The starting design is a 125-residue nanobody directed at a DUF952 domain-containing protein from the Terrabacteria group.

Target sequence: MKLTRTIFHITTRREWERALGQREYRAQSLEREGFIHCSTPSQILAVAEAFFSGHRGLVLLCIDPARLTSPLFYEGPEDYSYGYFPHVYGPVNLEAVSAVLPFDPGPDGRFHLPEGVPK

Starting nanobody: QVQLVETGGGLVQTGGSLRLSCKASGRTSGIATMGWFRQAPGKERDFVAKINLFRGITTYADSVKGRFTISRDNASNMVYLLMNNLKPEDTAVYYCAAYLYFPYVPPLNEDFEYWGQGTQVTVSS

Co-folded model of the target and the binder:
């Protein structure tokens, strides 16, 4: 039985291309907060709408938690309406990234899950 | 609404120690990070130390590493800065700062959302 589901991280195509050269993905939050912000399937569209409205050149990193080499914890303020979020305490090894999908807003200006999201 | 109140500043001799305290009050459950900054006369505000309130991960400015220790007590909403081996160049107004959790990225460091009034630390030679 699989106990973990795909988690997501929004970044730019440019930052993902940098990660390919560095052989690991590091977000700015890793340096600032000690972890990389991720979202569950039920959280990702709300996050995109709240924080990425009007942005372009975005990609969605689809991460398999079972293949992460860095620790993963679900955390957040108790009164936060979206519940706890996945936090990766270290770089994301590229083997854990199961898909990288375009994630710009659609013609309606809204975000939608792209085709090809792993199960 | 979060209020931050610093205490524990004062006058201390070179080589001495001082512990600053910061009490957070109000809607504190959303705070993700607390930290300390300092500003000497005529200088820009400088980062000193910060602590992540989830796992207690600490970060220090190079100039204080090994001498200062930031710590927290989540039950009392207190953050402390223990300053050992103080030097005259540590003289400054020390500010407590906090920012709220964001599920994507934090604001830029200079955009800490809440600031205390500051407490004076003076290190005499």

Residues are numbered sequentially along each chain, without an antibody numbering scheme. Every structure here is a model, and every verdict on binding is a computed prediction, not a measurement.

The nanobody sits mainly on two loops. In CDR2, Phe54 rests against target Phe35, Glu75, Gly76 and His87, Arg55 forms a salt bridge with target Glu75, and Asn52 hydrogen-bonds to the backbone of target Glu33. In CDR3, Tyr101 hydrogen-bonds to target His87, the backbone at Phe102 and Pro103 bonds to target His37, and Tyr104 lies against target Phe51 and Phe52. From CDR1, Ser29 adds a hydrogen bond to target Asp79.

Each candidate mutates the working design, the best so far, and is compared with it.

## Candidate 1: positions 50 and 101

With aspartate in place of Lys50 and leucine in place of Tyr101, the variant is predicted to perform far worse than the working design. Lys50, in CDR2, only grazes target Arg32, whereas Tyr101 packs against target His37, Pro77, Phe85 and His87. Leucine lacks both the ring and the hydrogen-bonding hydroxyl, but the variant has no reliable pose, and the blame cannot be divided.

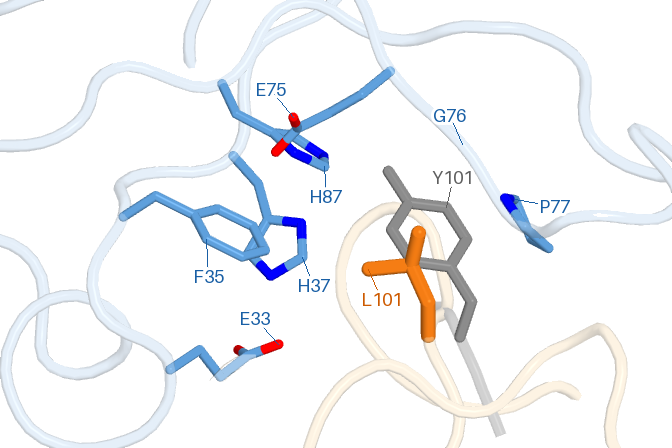
Leucine (new, orange) in place of Tyr101 (old, gray), with target residues in blue, including His37, Pro77 and His87. Only one of the repeated predictions is pictured each time, with dashes for its possible hydrogen bonds; the text follows the consensus of the predictions, so the two can differ.

## Candidate 2: position 106

Aspartate in place of Pro106, in CDR3, is predicted to disfavor binding. Proline brushes target Ser29, Arg32 and Glu33, while aspartate brushes target Phe51 and His55. Such faint contacts explain little, though proline's rigid ring may help shape the loop.

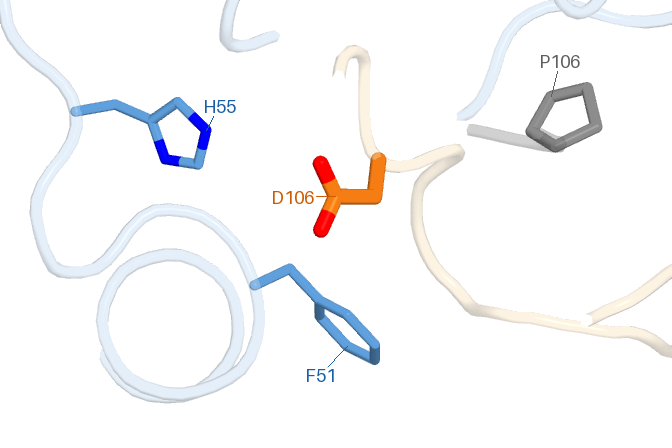
Aspartate in place of Pro106 near target Phe51 and His55, with the old binder overlaid on the new pose.

## Candidate 3: positions 32, 33 and 105

With serine in place of Ala32, valine in place of Thr33 and glutamine in place of Val105, the model suggests much better binding. None of the old residues holds a steady contact. In CDR1, Val33 now packs against target Glu33, which Ser32 just reaches. In CDR3, Gln105 lies along target Gln28 and Ser29 and hydrogen-bonds to the latter's backbone, a job suited to a long side chain with an amide tip. The credit cannot be separated, and all three mutations enter the working design.

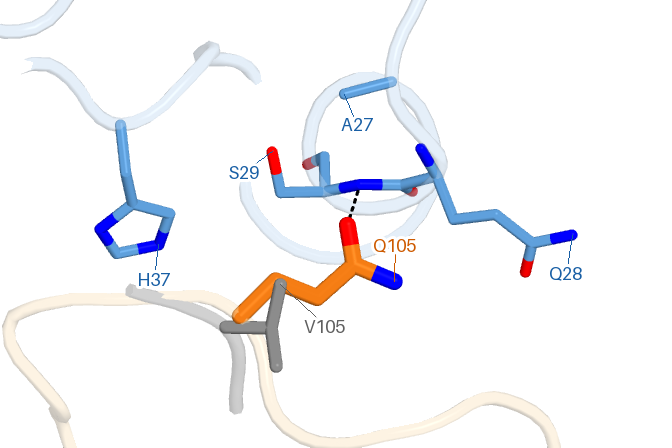
Glutamine in place of Val105, with target Ala27, Gln28, Ser29 and His37.

## Candidate 4: positions 102 and 103

The variant with arginine in place of both Phe102 and Pro103 is predicted to perform better. Arg103 keeps proline's packing against target Phe51, Tyr82 and Phe85 and adds target Tyr80. Its flat, charged tip may suit these aromatic rings. Arg102 makes only light contact. This model loses the backbone bonds to target His37 and the bond from binder Ser29 to target Asp79, yet the pair improves on balance and is carried forward.

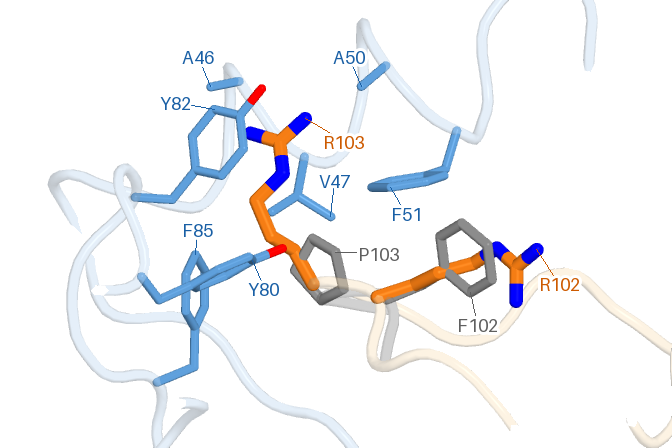
Arginines in place of Phe102 and Pro103, with target Phe51, Tyr80, Tyr82 and Phe85.

## Candidate 5: positions 54 and 102

Leucine in place of Phe54, together with phenylalanine in place of Arg102, is predicted to disfavor binding strongly. Leucine keeps target Phe35 and Glu75 but gives up target Gly76, Pro77 and His87, suggesting that it is too small for this patch. Position 102 touches lightly either way, although binder Arg103 also loses target Phe51, so either mutation may contribute.

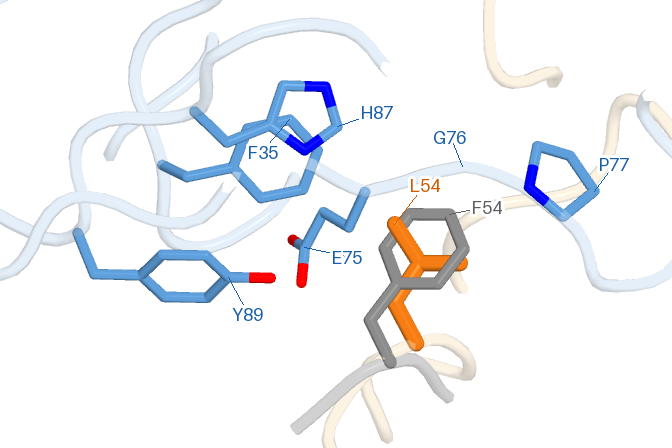
Leucine in place of Phe54, with target Phe35, Glu75, Gly76, Pro77 and His87.

## Candidate 6: positions 103 to 105

With proline in place of Arg103, phenylalanine in place of Tyr104 and valine in place of Gln105, predicted binding is worse. Proline regains a backbone bond to target His37 but loses target Tyr80 and Tyr82. In the working design, Tyr104 hydrogen-bonds to target His9 and the backbone of target Ile10, and packs against target His9, His37, Val47, Phe51 and Phe52. Phenylalanine, lacking the hydroxyl, keeps only the last two. Position 105 makes slight contact in both models. The lost hydroxyl is one possible cause among several.

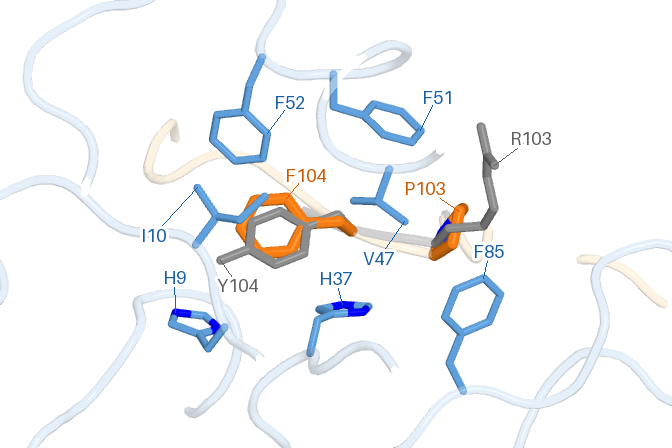
Phenylalanine in place of Tyr104 and proline in place of Arg103, with target His9, Ile10, His37, Phe51 and Phe85.

## Candidate 7: positions 30, 104 and 105

The variant with isoleucine in place of Gly30, leucine in place of Tyr104 and alanine in place of Gln105 is predicted to perform far worse. Leu104 makes neither of tyrosine's hydrogen bonds and merely skims target Val47 and Phe51. Ala105 picks up target Phe51, while position 30, in CDR1, loses a faint touch on target Pro77. Position 104 is the likeliest cause, though it is not tested alone here.

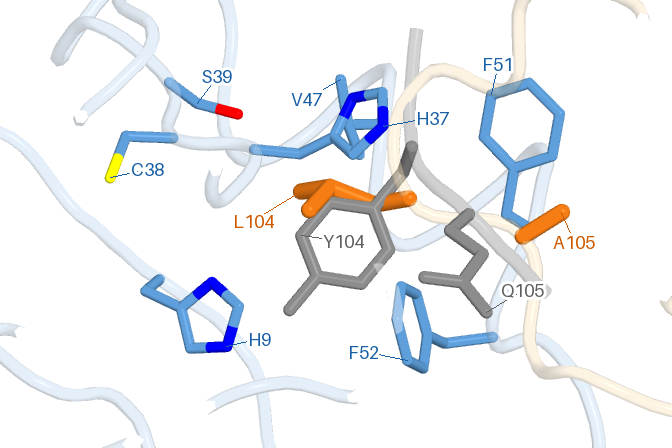
Leucine in place of Tyr104 and alanine in place of Gln105, with target His9, His37, Val47, Phe51 and Phe52.

## Candidate 8: position 109

Glycine in place of Asn109 has a roughly neutral influence on predicted binding. Neither residue at this CDR3 position steadily touches the target, so removing the side chain seems to cost little. The working design keeps asparagine.

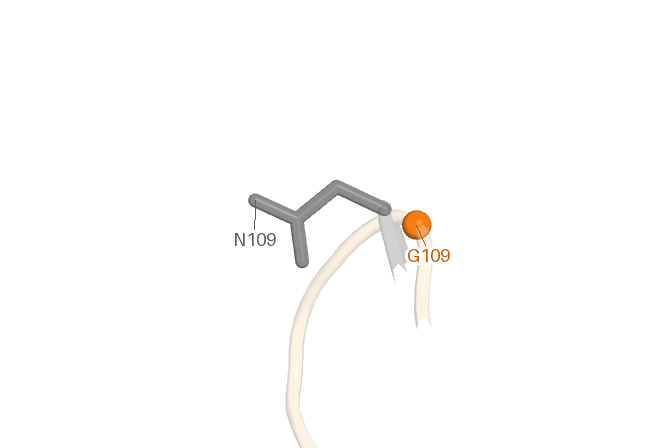
Glycine in place of Asn109, with no target residue close enough to draw.

## Candidate 9: position 101

With histidine in place of Tyr101, the nanobody is expected to bind far worse. Tyrosine packs against target Phe35, Pro77, Tyr80 and His87 and hydrogen-bonds to that histidine. The replacement retains only target Pro77. It too is aromatic and can hydrogen-bond, so the shortfall probably lies in its shorter reach and smaller ring.

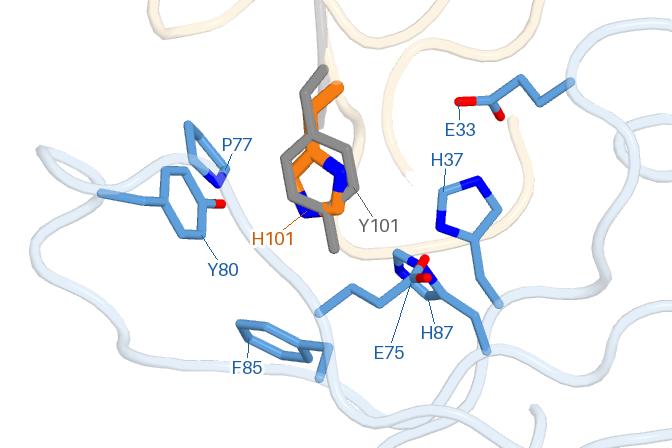
Histidine in place of Tyr101, with target Pro77, Tyr80 and His87.

## Candidate 10: position 113

The variant with aspartate in place of Glu113 is predicted to perform better. The mutation shortens a CDR3 side chain while keeping its charge. Neither version steadily touches the target, so the contacts do not explain the gain. Asp113 joins the working design.

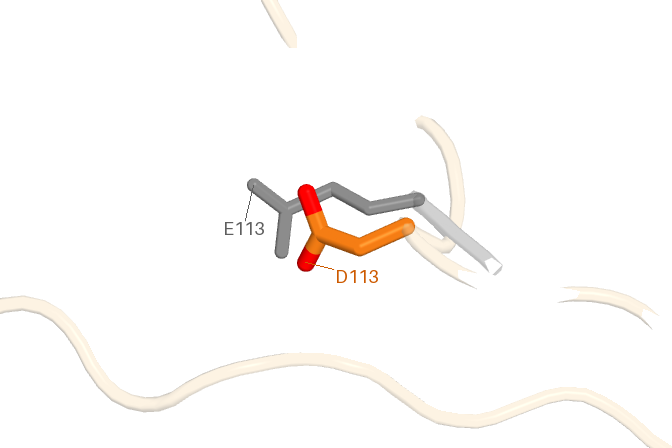
Aspartate in place of Glu113, with no target residue close enough to draw.

## Candidate 11: positions 100, 109 and 110

Isoleucine in place of Leu100, glycine in place of Asn109 and asparagine in place of Glu110 together leave predicted binding about the same. Positions 100 and 109 have no lasting target contact before or after. Position 110 bonds to target Arg32 through its own backbone, which asparagine preserves, so the negative charge appears dispensable. The working design is unchanged.

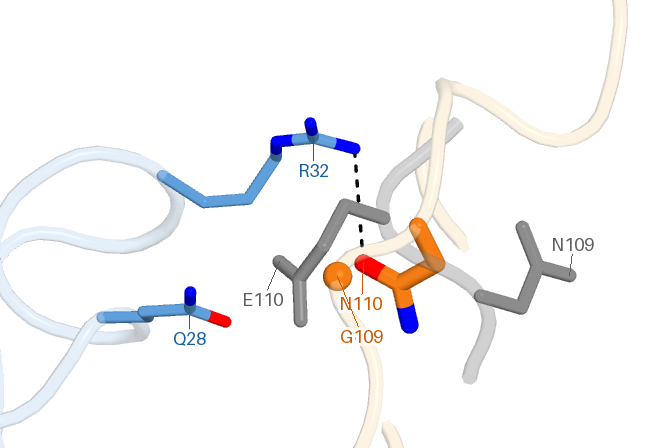
Asparagine in place of Glu110 and glycine in place of Asn109, with target Gln28 and Arg32.

## Candidate 12: positions 101 and 104

With histidine in place of Tyr101 and leucine in place of Tyr104, the model points to much weaker binding. The pose shifts: His101 moves from target Pro77, Tyr80 and His87 to target His37 and Phe51, and Leu104 ends up against target Phe52 and His55. Both tyrosines' hydrogen bonds vanish, suggesting that these residues help fix the nanobody's position.

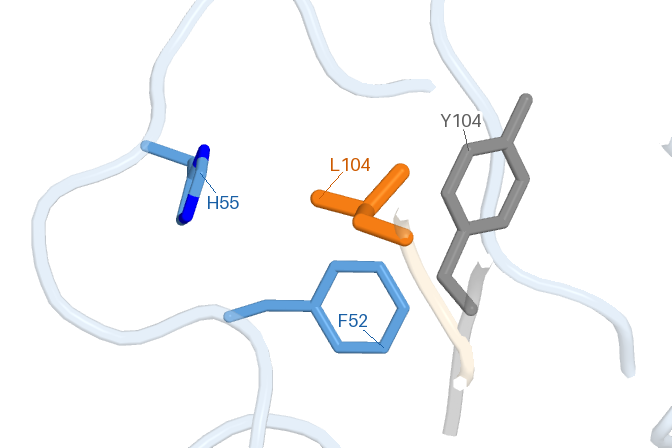
Leucine in place of Tyr104 near target Phe52 and His55, with the old binder overlaid on the new pose.

## Candidate 13: position 101

The variant with histidine in place of Tyr101 alone, now alongside Asp113, is predicted to perform far worse. Histidine keeps target Pro77 and Tyr80 but neither packs against nor bonds to target His87, and binder Tyr104 loses its packing on target His9. As in candidate 9, reaching target His87 appears to matter.

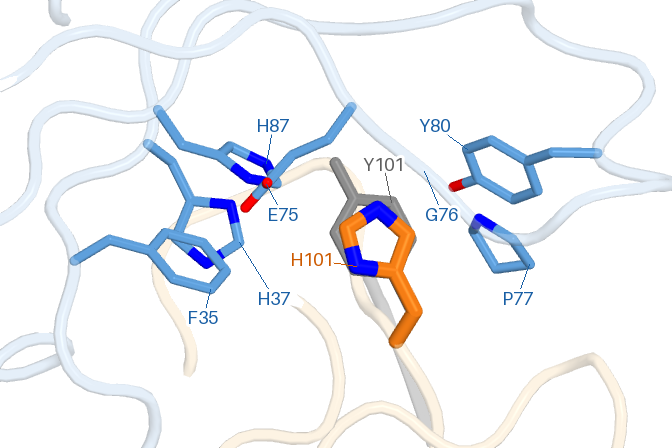
Histidine in place of Tyr101, with target His37, Pro77, Tyr80 and His87.

## Candidate 14: position 104

Leucine in place of Tyr104 is predicted to disfavor binding strongly. It still packs against target Phe51 and Phe52, but loses target His9, His37 and Val47 and the bond to the Ile10 backbone. Binder Gln105 also leaves target Gln28 and Ser29 and bonds to target His9. This single mutation suggests that a hydrophobic side chain is not enough: the site seems to need tyrosine's length and polar tip.

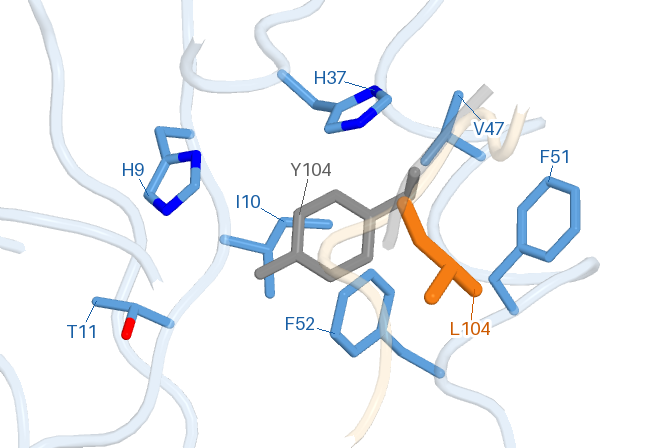
Leucine in place of Tyr104, with target His9, Ile10, His37, Val47, Phe51 and Phe52.

## Candidate 15: positions 104 and 110

With leucine in place of Tyr104 and asparagine in place of Glu110, expected binding is far worse. Asn110 hydrogen-bonds to and packs against target Arg32, where glutamate offers a backbone bond. Of tyrosine's partners, however, Leu104 keeps only target Val47. Since leucine alone causes a large drop, it probably dominates here.

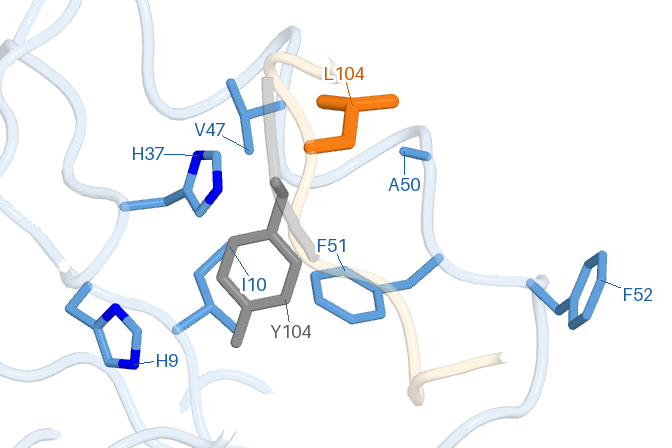
Leucine in place of Tyr104, with target His37, Val47, Phe51 and Phe52.

## Candidate 16: positions 54 and 112

The variant with leucine in place of Phe54 and proline in place of Phe112 is predicted to perform far worse. Leucine keeps most of phenylalanine's partners but again misses target His87. In CDR3, Pro112 loses the packing against target Arg32, and binder Glu110 loses its bond to that residue. Proline may distort the loop as well as removing a ring, and the two mutations' effects cannot be separated.

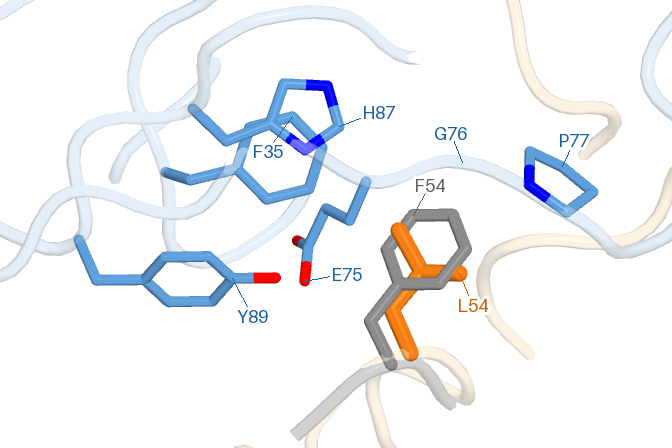
Leucine in place of Phe54, with target Phe35, Glu75, Gly76, Pro77 and His87.

## Candidate 17: positions 100, 101 and 104

Isoleucine in place of Leu100, histidine in place of Tyr101 and leucine in place of Tyr104 are together predicted to disfavor binding strongly. Position 100 still has no steady contact. His101 loses target His87 and only grazes its neighbors, while Leu104 gives up the bond to target Ile10 and settles against target Phe52 and His55. Each tyrosine replacement is costly alone, so they probably account for the result.

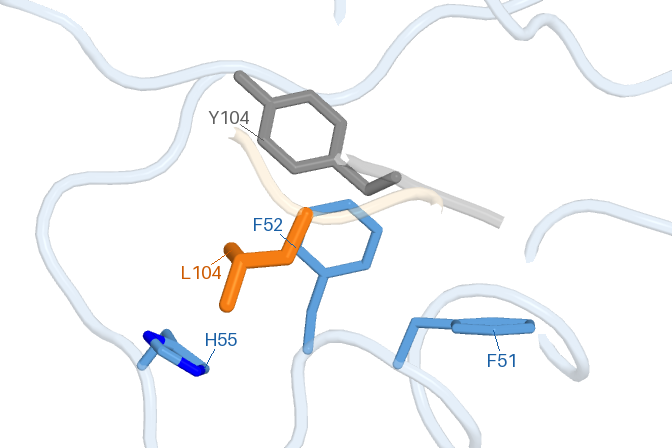
Leucine in place of Tyr104 near target Phe51, Phe52 and His55, with the old binder overlaid on the new pose.

## What this target wants

The best design overall is candidate 10, carrying Ser32, Val33, Arg102, Arg103, Gln105 and Asp113. It is predicted to bind far better than the start, and its interface is modeled with confidence.

Final nanobody: QVQLVETGGGLVQTGGSLRLSCKASGRTSGISVMGWFRQAPGKERDFVAKINLFRGITTYADSVKGRFTISRDNASNMVYLLMNNLKPEDTAVYYCAAYLYRRYQPPLNEDFDYWGQGTQVTVSS

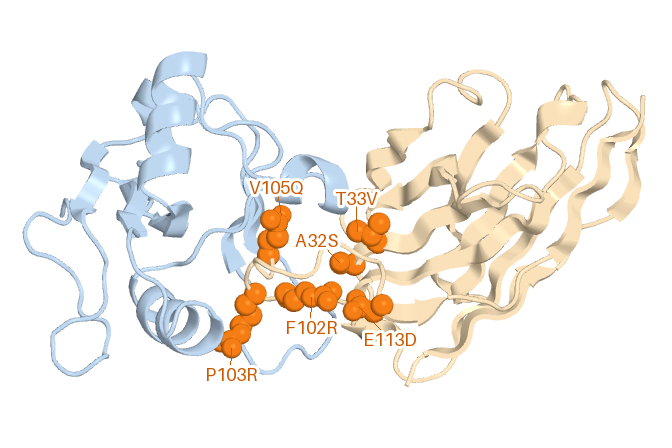
The whole final complex, with the target pale blue, the binder pale orange and side chains that differ from the start as orange spheres.

The predictions most clearly favor two binder tyrosines. Tyr101 packs against target Pro77 and Tyr80 and bonds to target His87. Tyr104 fills the site lined by target His9, His37, Val47, Phe51 and Phe52 and bonds to the Ile10 backbone.

Around them, with evidence only from combined mutations, the models favor a large aromatic at binder position 54 against target Phe35 and His87, Arg103 among the target's aromatic rings alongside Arg102, Gln105 at target Gln28 and Ser29, Val33 at target Glu33, and Phe112 against target Arg32. The binder's Arg55 salt bridge and Asn52 backbone contact are present at both start and finish but are never tested. Asp113 is favored for reasons the contacts do not reveal, while positions 100, 109 and 110 tolerate the replacements tried.

The predictions argue against histidine at 101, leucine at 104 and aspartate at 106, and less directly against leucine at 54 or 101 and proline at 112. Above all, they favor keeping the long aromatic side chains that both pack against this target and hydrogen-bond to it.